Interviewer: The target is a bacterial peptidase S9 prolyl oligopeptidase catalytic domain-containing protein: MGVADRDRIGIGGHSYGAFMTVNLLAHSDIFRAGIAESGAYNRTLTPFGFQAEPRTYWEAPEVYNAMSPFNYANKINEPVLLIHGQRDDNSGTFPIQSERLFAAIKGNGGNVRYVQLPLEPHGYTAVETQRHLLWEYINWLDKYVKNAPRRAATSATAGTPAPK

The starting nanobody, numbered sequentially along its chain, is: EVQLQASGGGLVQAGGSLRLSCAASGSPFSLLEVAWYRQSPGKERELVAKSDGNNIYYADSVKGRFTISNDAAKNTVDLQMNSLKPEDTAVYYCNADIEYYTGVIRVYDNVWGQGTQVTVSS

Folding the sequences together gives this model.
Amino acid sequence: MGVADRDRIGIGGHSYGAFMTVNLLAHSDIFRAGIAESGAYNRTLTPFGFQAEPRTYWEAPEVYNAMSPFNYANKINEPVLLIHGQRDDNSGTFPIQSERLFAAIKGNGGNVRYVQLPLEPHGYTAVETQRHLLWEYINWLDKYVKNAPRRAATSATAGTPAPK
Amino acid sequence: EVQLQASGGGLVQAGGSLRLSCAASGSPFSLLEVAWYRQSPGKERELVAKSDGNNIYYADSVKGRFTISNDAAKNTVDLQMNSLKPEDTAVYYCNADIEYYTGVIRVYDNVWGQGTQVTVSS
């Protein structure tokens, strides 16, 4: 990628990919912005197992907490677009995951947008949803990845320098 | 899209007053909450005041001196700053929580305005 600009990299994903997206944003400064769809960000909300973890929260609390990027919401300095189907009944990715992460990033002064899809389950199906989400992806990436001011070369752990 | 603009900053002597205004432009939306933040050089951005129309919060450092209010004539949310001190020197930002719909899709957005400089000389 000889033409890639290291400060112009966005990240995104759905479900587990959304968890990974937010987790990478919380623990690194590699990415400029993120898009996270229908993810699980606080594993303690499903304390009887998640993904490949068969133990309960009370058997392995350190794993649950380490696998919950919600706990590091104050470290998320990059713009985050959250998307969630409100009819999502997939265990671990209930809509409350995005609702609480939105509040946590916002409450820590972060830059966050939350798009609720009231008629969609875990996998999005409606043409109207796909059209709107395409607009959301393009607008977010244009605004915060393609056309954003360059970030200062600092390890921003609280509050990003004022954006333009 | 919704954009916010803070204005009304300037240079003022200690003990003086300023009134900041936050104006919204762009697409229609419902306002859920408005907040004023400030950031001094070398410091983290801090919450100064916020209002959801029913409940008002002020940081301890400004309580009794600053007042957040709605100006219906100008369609703005204002921050009246009285008894200003040199430590109030900062760039002041307005921030709004908004909600709007595109068809059945609901969007919650947290929008930041560009800042306005307030300088209080001793």

Designer: All structures and binding effects here are predictions, not measurements.

Interviewer: The first trial makes G53D/V104P/I105L/R106D in the binder. What happens?

Designer: It scores far below the start, with no reliable pose. In the starting CDR3 loop, Val104 touches target Pro118, Ile105 touches target Leu117 and His132, and Arg106 pairs backbones with target Gln116. Changing all three may unsettle that stretch. Gly53, in CDR2, has no steady contact to lose.

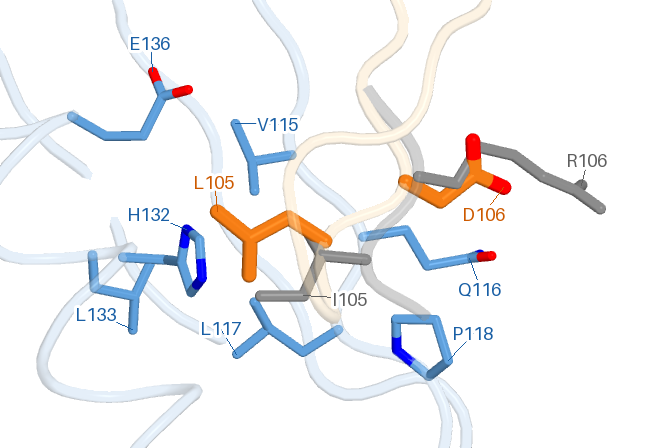
I105L and R106D near target Gln116, Leu117 and His132, with old side chains gray, new ones orange and target residues blue. Only one of the repeated predictions is pictured each time, with dashes for its possible hydrogen bonds; only those that persist from model to model count as bonds in the text.

Interviewer: And T102L/V107E on the starting design?

Designer: It is a far poorer predicted binder, and its placement is uncertain. Thr102 originally rests on target His132, and Val107 on target Arg113 and Val115. Burying glutamate beside that valine could be costly, despite the nearby arginine.

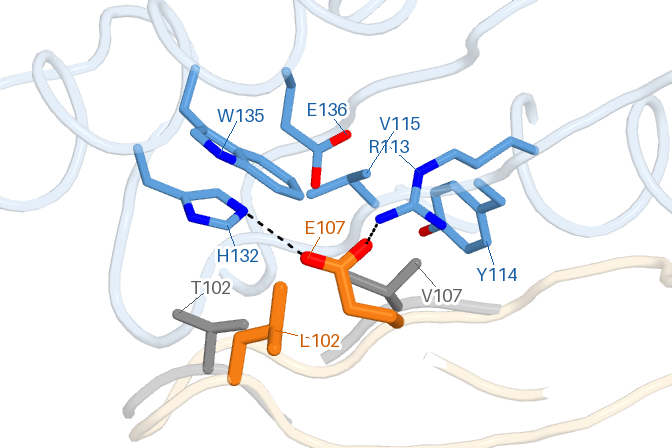
V107E and T102L near target Arg113, Val115 and His132.

Interviewer: What about Y100F/T102S/R106L/Y108S?

Designer: It scores below the start, without a dependable pose. Tyr100 loses the hydroxyl that presumably hydrogen-bonds to target Arg113, and serine is probably too small to replace Tyr108 against target Phe102, Tyr114 and Gln116.

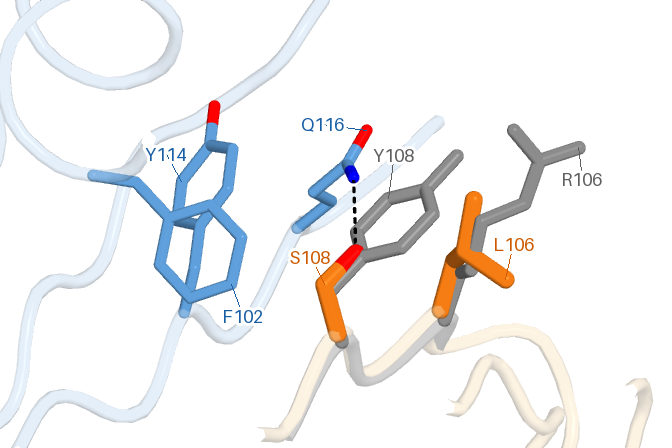
Y108S and R106L near target Phe102, Tyr114 and Gln116.

Interviewer: How does Y100N/V104L/R106N/N110S fare?

Designer: It scores about level with the start, which stays. Asn100 drops the bond to target Arg113, and Leu104 meets target Glu128 instead of Pro118. Asn106 and Ser110 keep the backbone bonds to target Gln116 and Val112, which may explain the tolerance, since such bonds need no particular side chain.

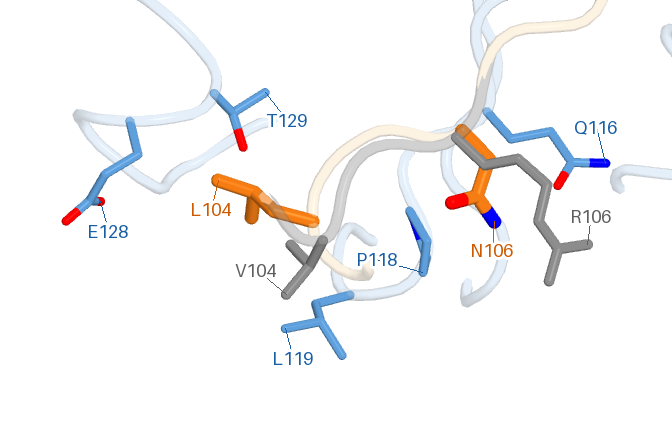
R106N and V104L near target Gln116, Pro118 and Glu128.

Interviewer: What does D97E/I105L/R106K/V107F do?

Designer: It is predicted to diminish binding greatly, leaving no trustworthy pose. Three substitutions are conservative, though lengthening Asp97 could disturb its salt bridge to target Lys106. Phenylalanine at 107 may be too bulky against target Arg113 and Val115.

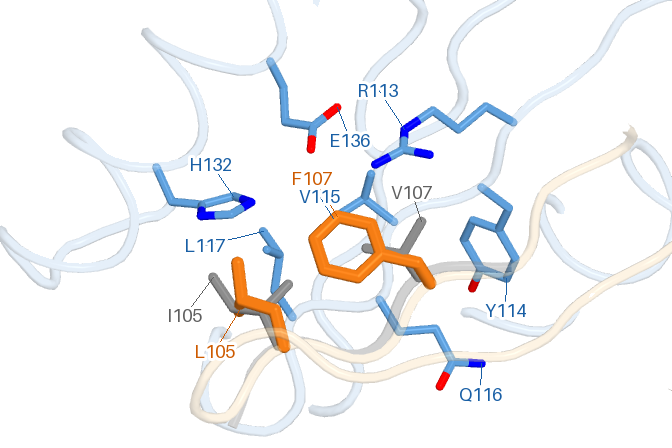
I105L and V107F near target Arg113, Val115 and Leu117.

Interviewer: And V104P/I105L/V107I/Y108F?

Designer: It is a better predicted binder and becomes the best design so far. The pose shifts: Pro104 leaves target Pro118 for Glu128, Thr129 and His132 on a helix, while Leu105 meets target Val115, His132, Leu133 and Glu136. Ile107 and Phe108 keep their predecessors' partners, and Thr102 loosens from target His132. Fuller nonpolar packing on the helix may help, but no substitution is isolated.

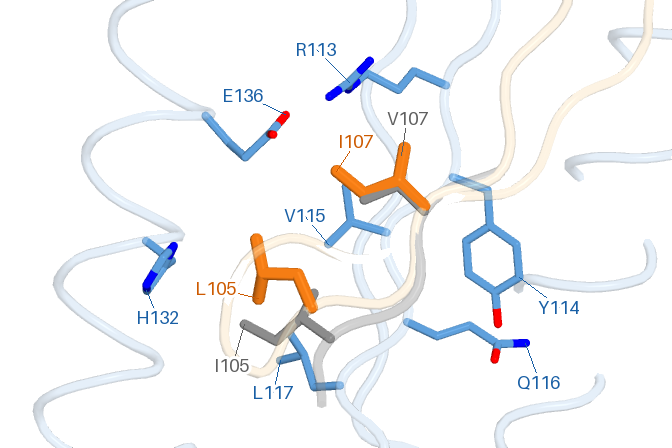
I105L and V107I near target Arg113, Val115 and His132.

Interviewer: Building on that, what about D97W/G103N/P104R/N110D?

Designer: It scores far below the best design so far and cannot be placed reliably. It removes Asp97's salt bridge to target Lys106 and replaces the proline lying on the helix, either of which could matter. Binder Gly103 and Asn110 only graze the target beforehand.

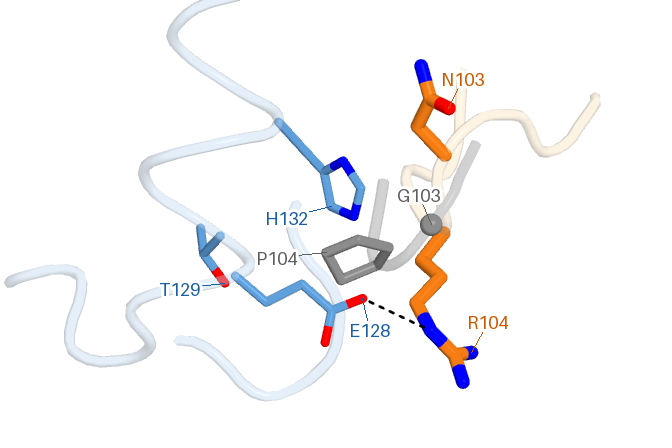
P104R and G103N near target Glu128, Thr129 and His132.

Interviewer: What comes of T102F/L105I/I107T/N110R?

Designer: It is a poorer predicted binder. Phe102 settles on target His132 and Arg110 bonds to target Lys106's backbone, but Thr107 loses target Val115, Ile105 reaches less of the helix, and Pro104 loses its packing. Those losses apparently outweigh the gains.

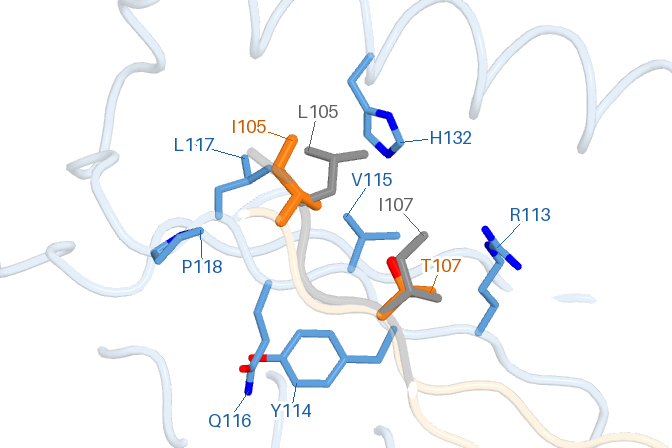
L105I and I107T near target Val115, Leu117 and His132.

Interviewer: And T102L/I107N?

Designer: The pair is predicted to diminish binding. Leu102 reaches target Trp135 and Glu136, while Asn107 trades packing on target Arg113 and Val115 for a hydrogen bond to Glu136. Binder Asp109 also loses its salt bridge to target Arg113. A polar group seems a poor exchange for nonpolar contact at 107.

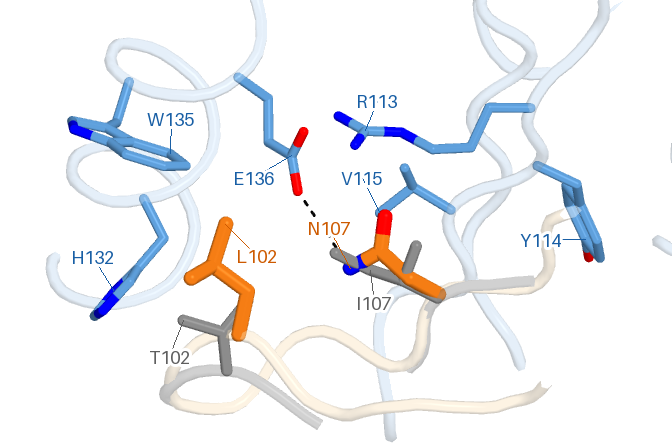
I107N and T102L near target Val115, Trp135 and Glu136.

Interviewer: How about D97L/T102R?

Designer: This pair is predicted to boost binding and is carried forward. Where threonine only brushes target His132, Arg102 hydrogen-bonds to it, lies against target Trp135 and forms a salt bridge with Glu136, despite the like charge of target Arg113 nearby. Leu97 covers target Phe102 and Lys106, and Glu33 in CDR1 takes over the salt bridge to that lysine. Either substitution could drive the gain.

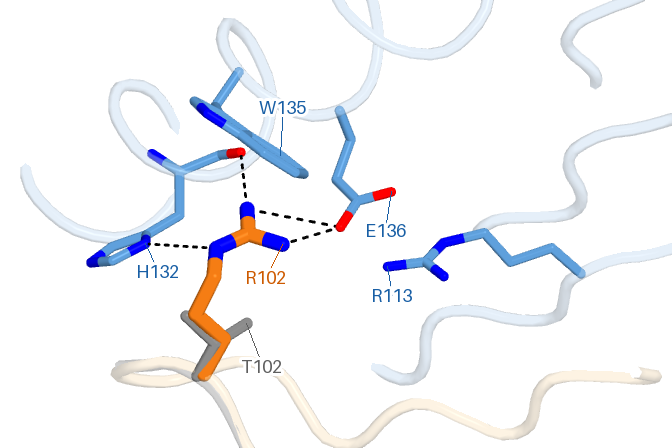
T102R near target Arg113, His132, Trp135 and Glu136.

Interviewer: What happens with I98V/Y100F/R106N/F108L?

Designer: It scores above the best design so far and replaces it. Val98, like isoleucine, makes no lasting contact, and Phe100 gives up the hydrogen bond to target Arg113. Asn106 keeps its bonds to target Gln116, while Leu108 holds target Phe102 and Tyr114 but leaves Gln116. These local changes don't explain the gain. New framework contacts might: Glu1 pairs with target Arg113, and Trp112 bonds to target Gly110's backbone.

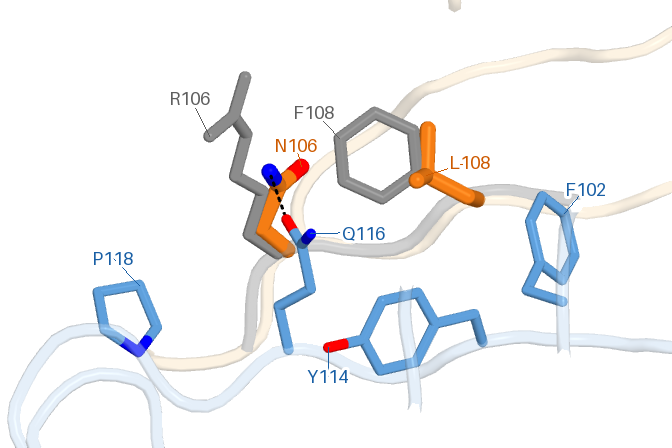
F108L and R106N near target Phe102, Tyr114 and Gln116.

Interviewer: And N55G/Y101T?

Designer: Predicted binding is essentially unchanged, so neither is kept. Positions 55 in CDR2 and 101 in CDR3 make no stable target contact before or after.

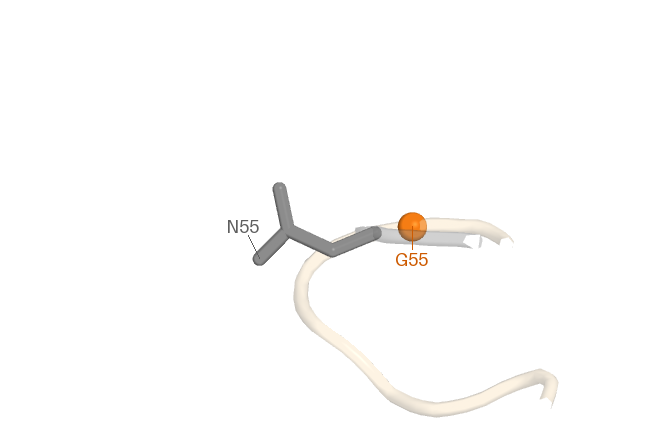
N55G, with no target residue close enough to draw.

Interviewer: What about F100Y/L105V/I107F/L108S?

Designer: It is a much poorer predicted binder, with no credible pose. Tyr100 restores an earlier residue, so the others are likelier causes. Valine shortens Leu105's reach toward target Val115, Leu117 and His132, phenylalanine may crowd position 107, and serine removes Leu108's nonpolar cover for target Phe102 and Tyr114.

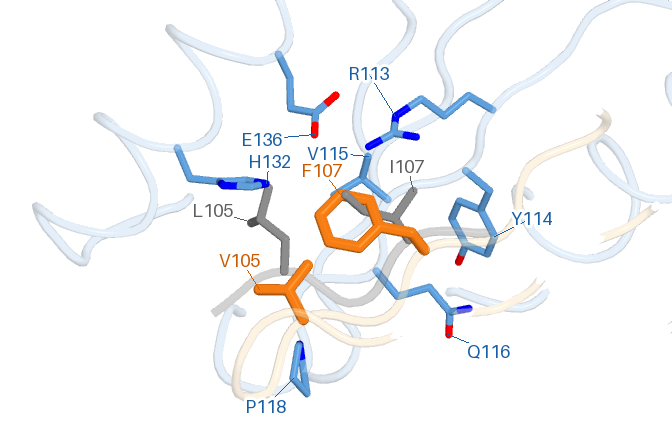
L105V and I107F near target Arg113, Val115 and His132.

Interviewer: How does N106D/D109H fare?

Designer: It scores far below the best design so far, and its pose is unresolved. Histidine removes the negative charge that pairs Asp109 with target Arg113. Aspartate adds a charge where Asn106 hydrogen-bonds to target Gln116. Either could be responsible.

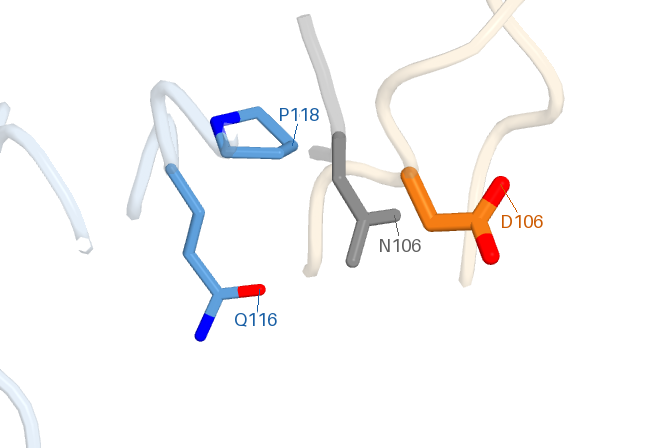
N106D near target Gln116 and Pro118, with the variant laid onto the earlier design's pose.

Interviewer: And L97E/F100M/R102W/N110S?

Designer: That is predicted to diminish binding. Glu97 gains a salt bridge to target Lys106, and Met100, like phenylalanine, only skims target Arg113. Trp102 lies on the helix but cannot form a salt bridge with target Glu136, and Ser110 loses the bond to target Gly110. Those lost polar contacts may be the cost.

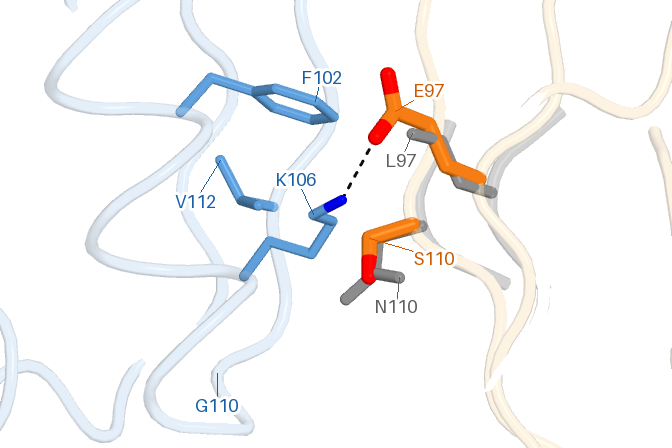
N110S and L97E near target Phe102, Lys106, Gly110 and Val112.

Interviewer: What does E33R/L97G/F100I/L108F do?

Designer: It is a far poorer predicted binder, without a reliable placement. Arg33 reverses the charge facing target Lys106, and Gly97 removes the side chain covering target Phe102 and Lys106. Both seem likelier causes than the lightly engaged position 100, or Phe108, which earlier best designs carry.

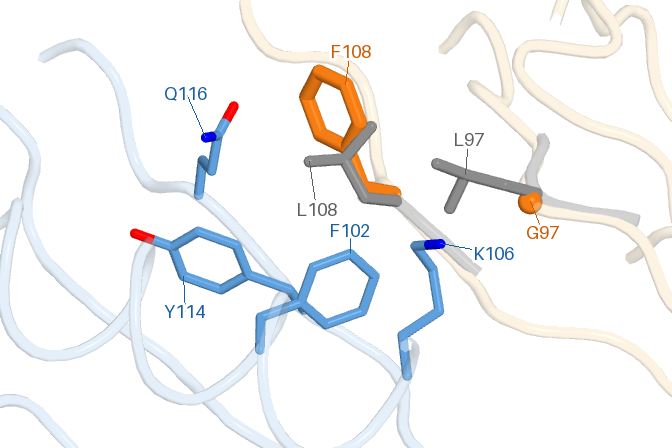
L108F and L97G near target Phe102, Lys106 and Tyr114, with the variant laid onto the earlier design's pose.

Interviewer: Which design is best overall?

Designer: The one carrying D97L/I98V/Y100F/T102R/V104P/I105L/R106N/V107I/Y108L, which scores far above the start and has a confidently predicted interface: EVQLQASGGGLVQAGGSLRLSCAASGSPFSLLEVAWYRQSPGKERELVAKSDGNNIYYADSVKGRFTISNDAAKNTVDLQMNSLKPEDTAVYYCNALVEFYRGPLNILDNVWGQGTQVTVSS

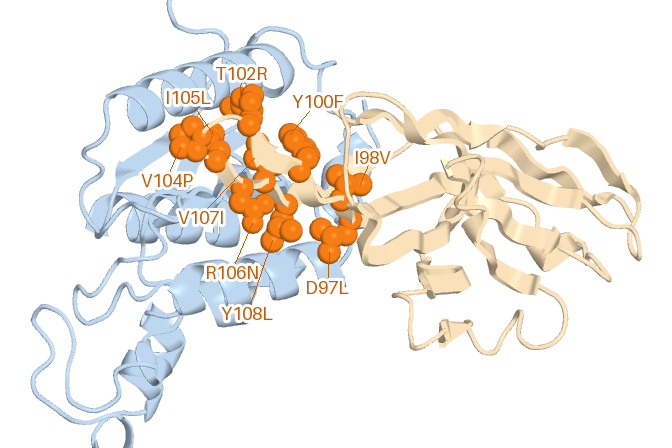
The final complex, with the target pale blue, the binder pale orange and side chains that differ from the start as orange spheres.

Interviewer: What does this target want from a binder?

Designer: The predictions favor a CDR3 that runs along the target's strand, with binder positions 106, 108 and 110 pairing backbones with target Gln116, Tyr114 and Val112. Nonpolar side chains pack around that pairing: leucine at 97 and 105, proline at 104, isoleucine or valine at 107, and leucine or an aromatic ring at 108. Complementary charges flank it, with binder Glu33, Arg102 and Asp109 meeting target Lys106, Glu136 and Arg113 respectively.

They disfavor polar or aromatic residues at binder position 107, serine at 108, aspartate at 106, and removing or reversing those flanking charges. Because the substitutions come in groups, each individual preference remains an inference.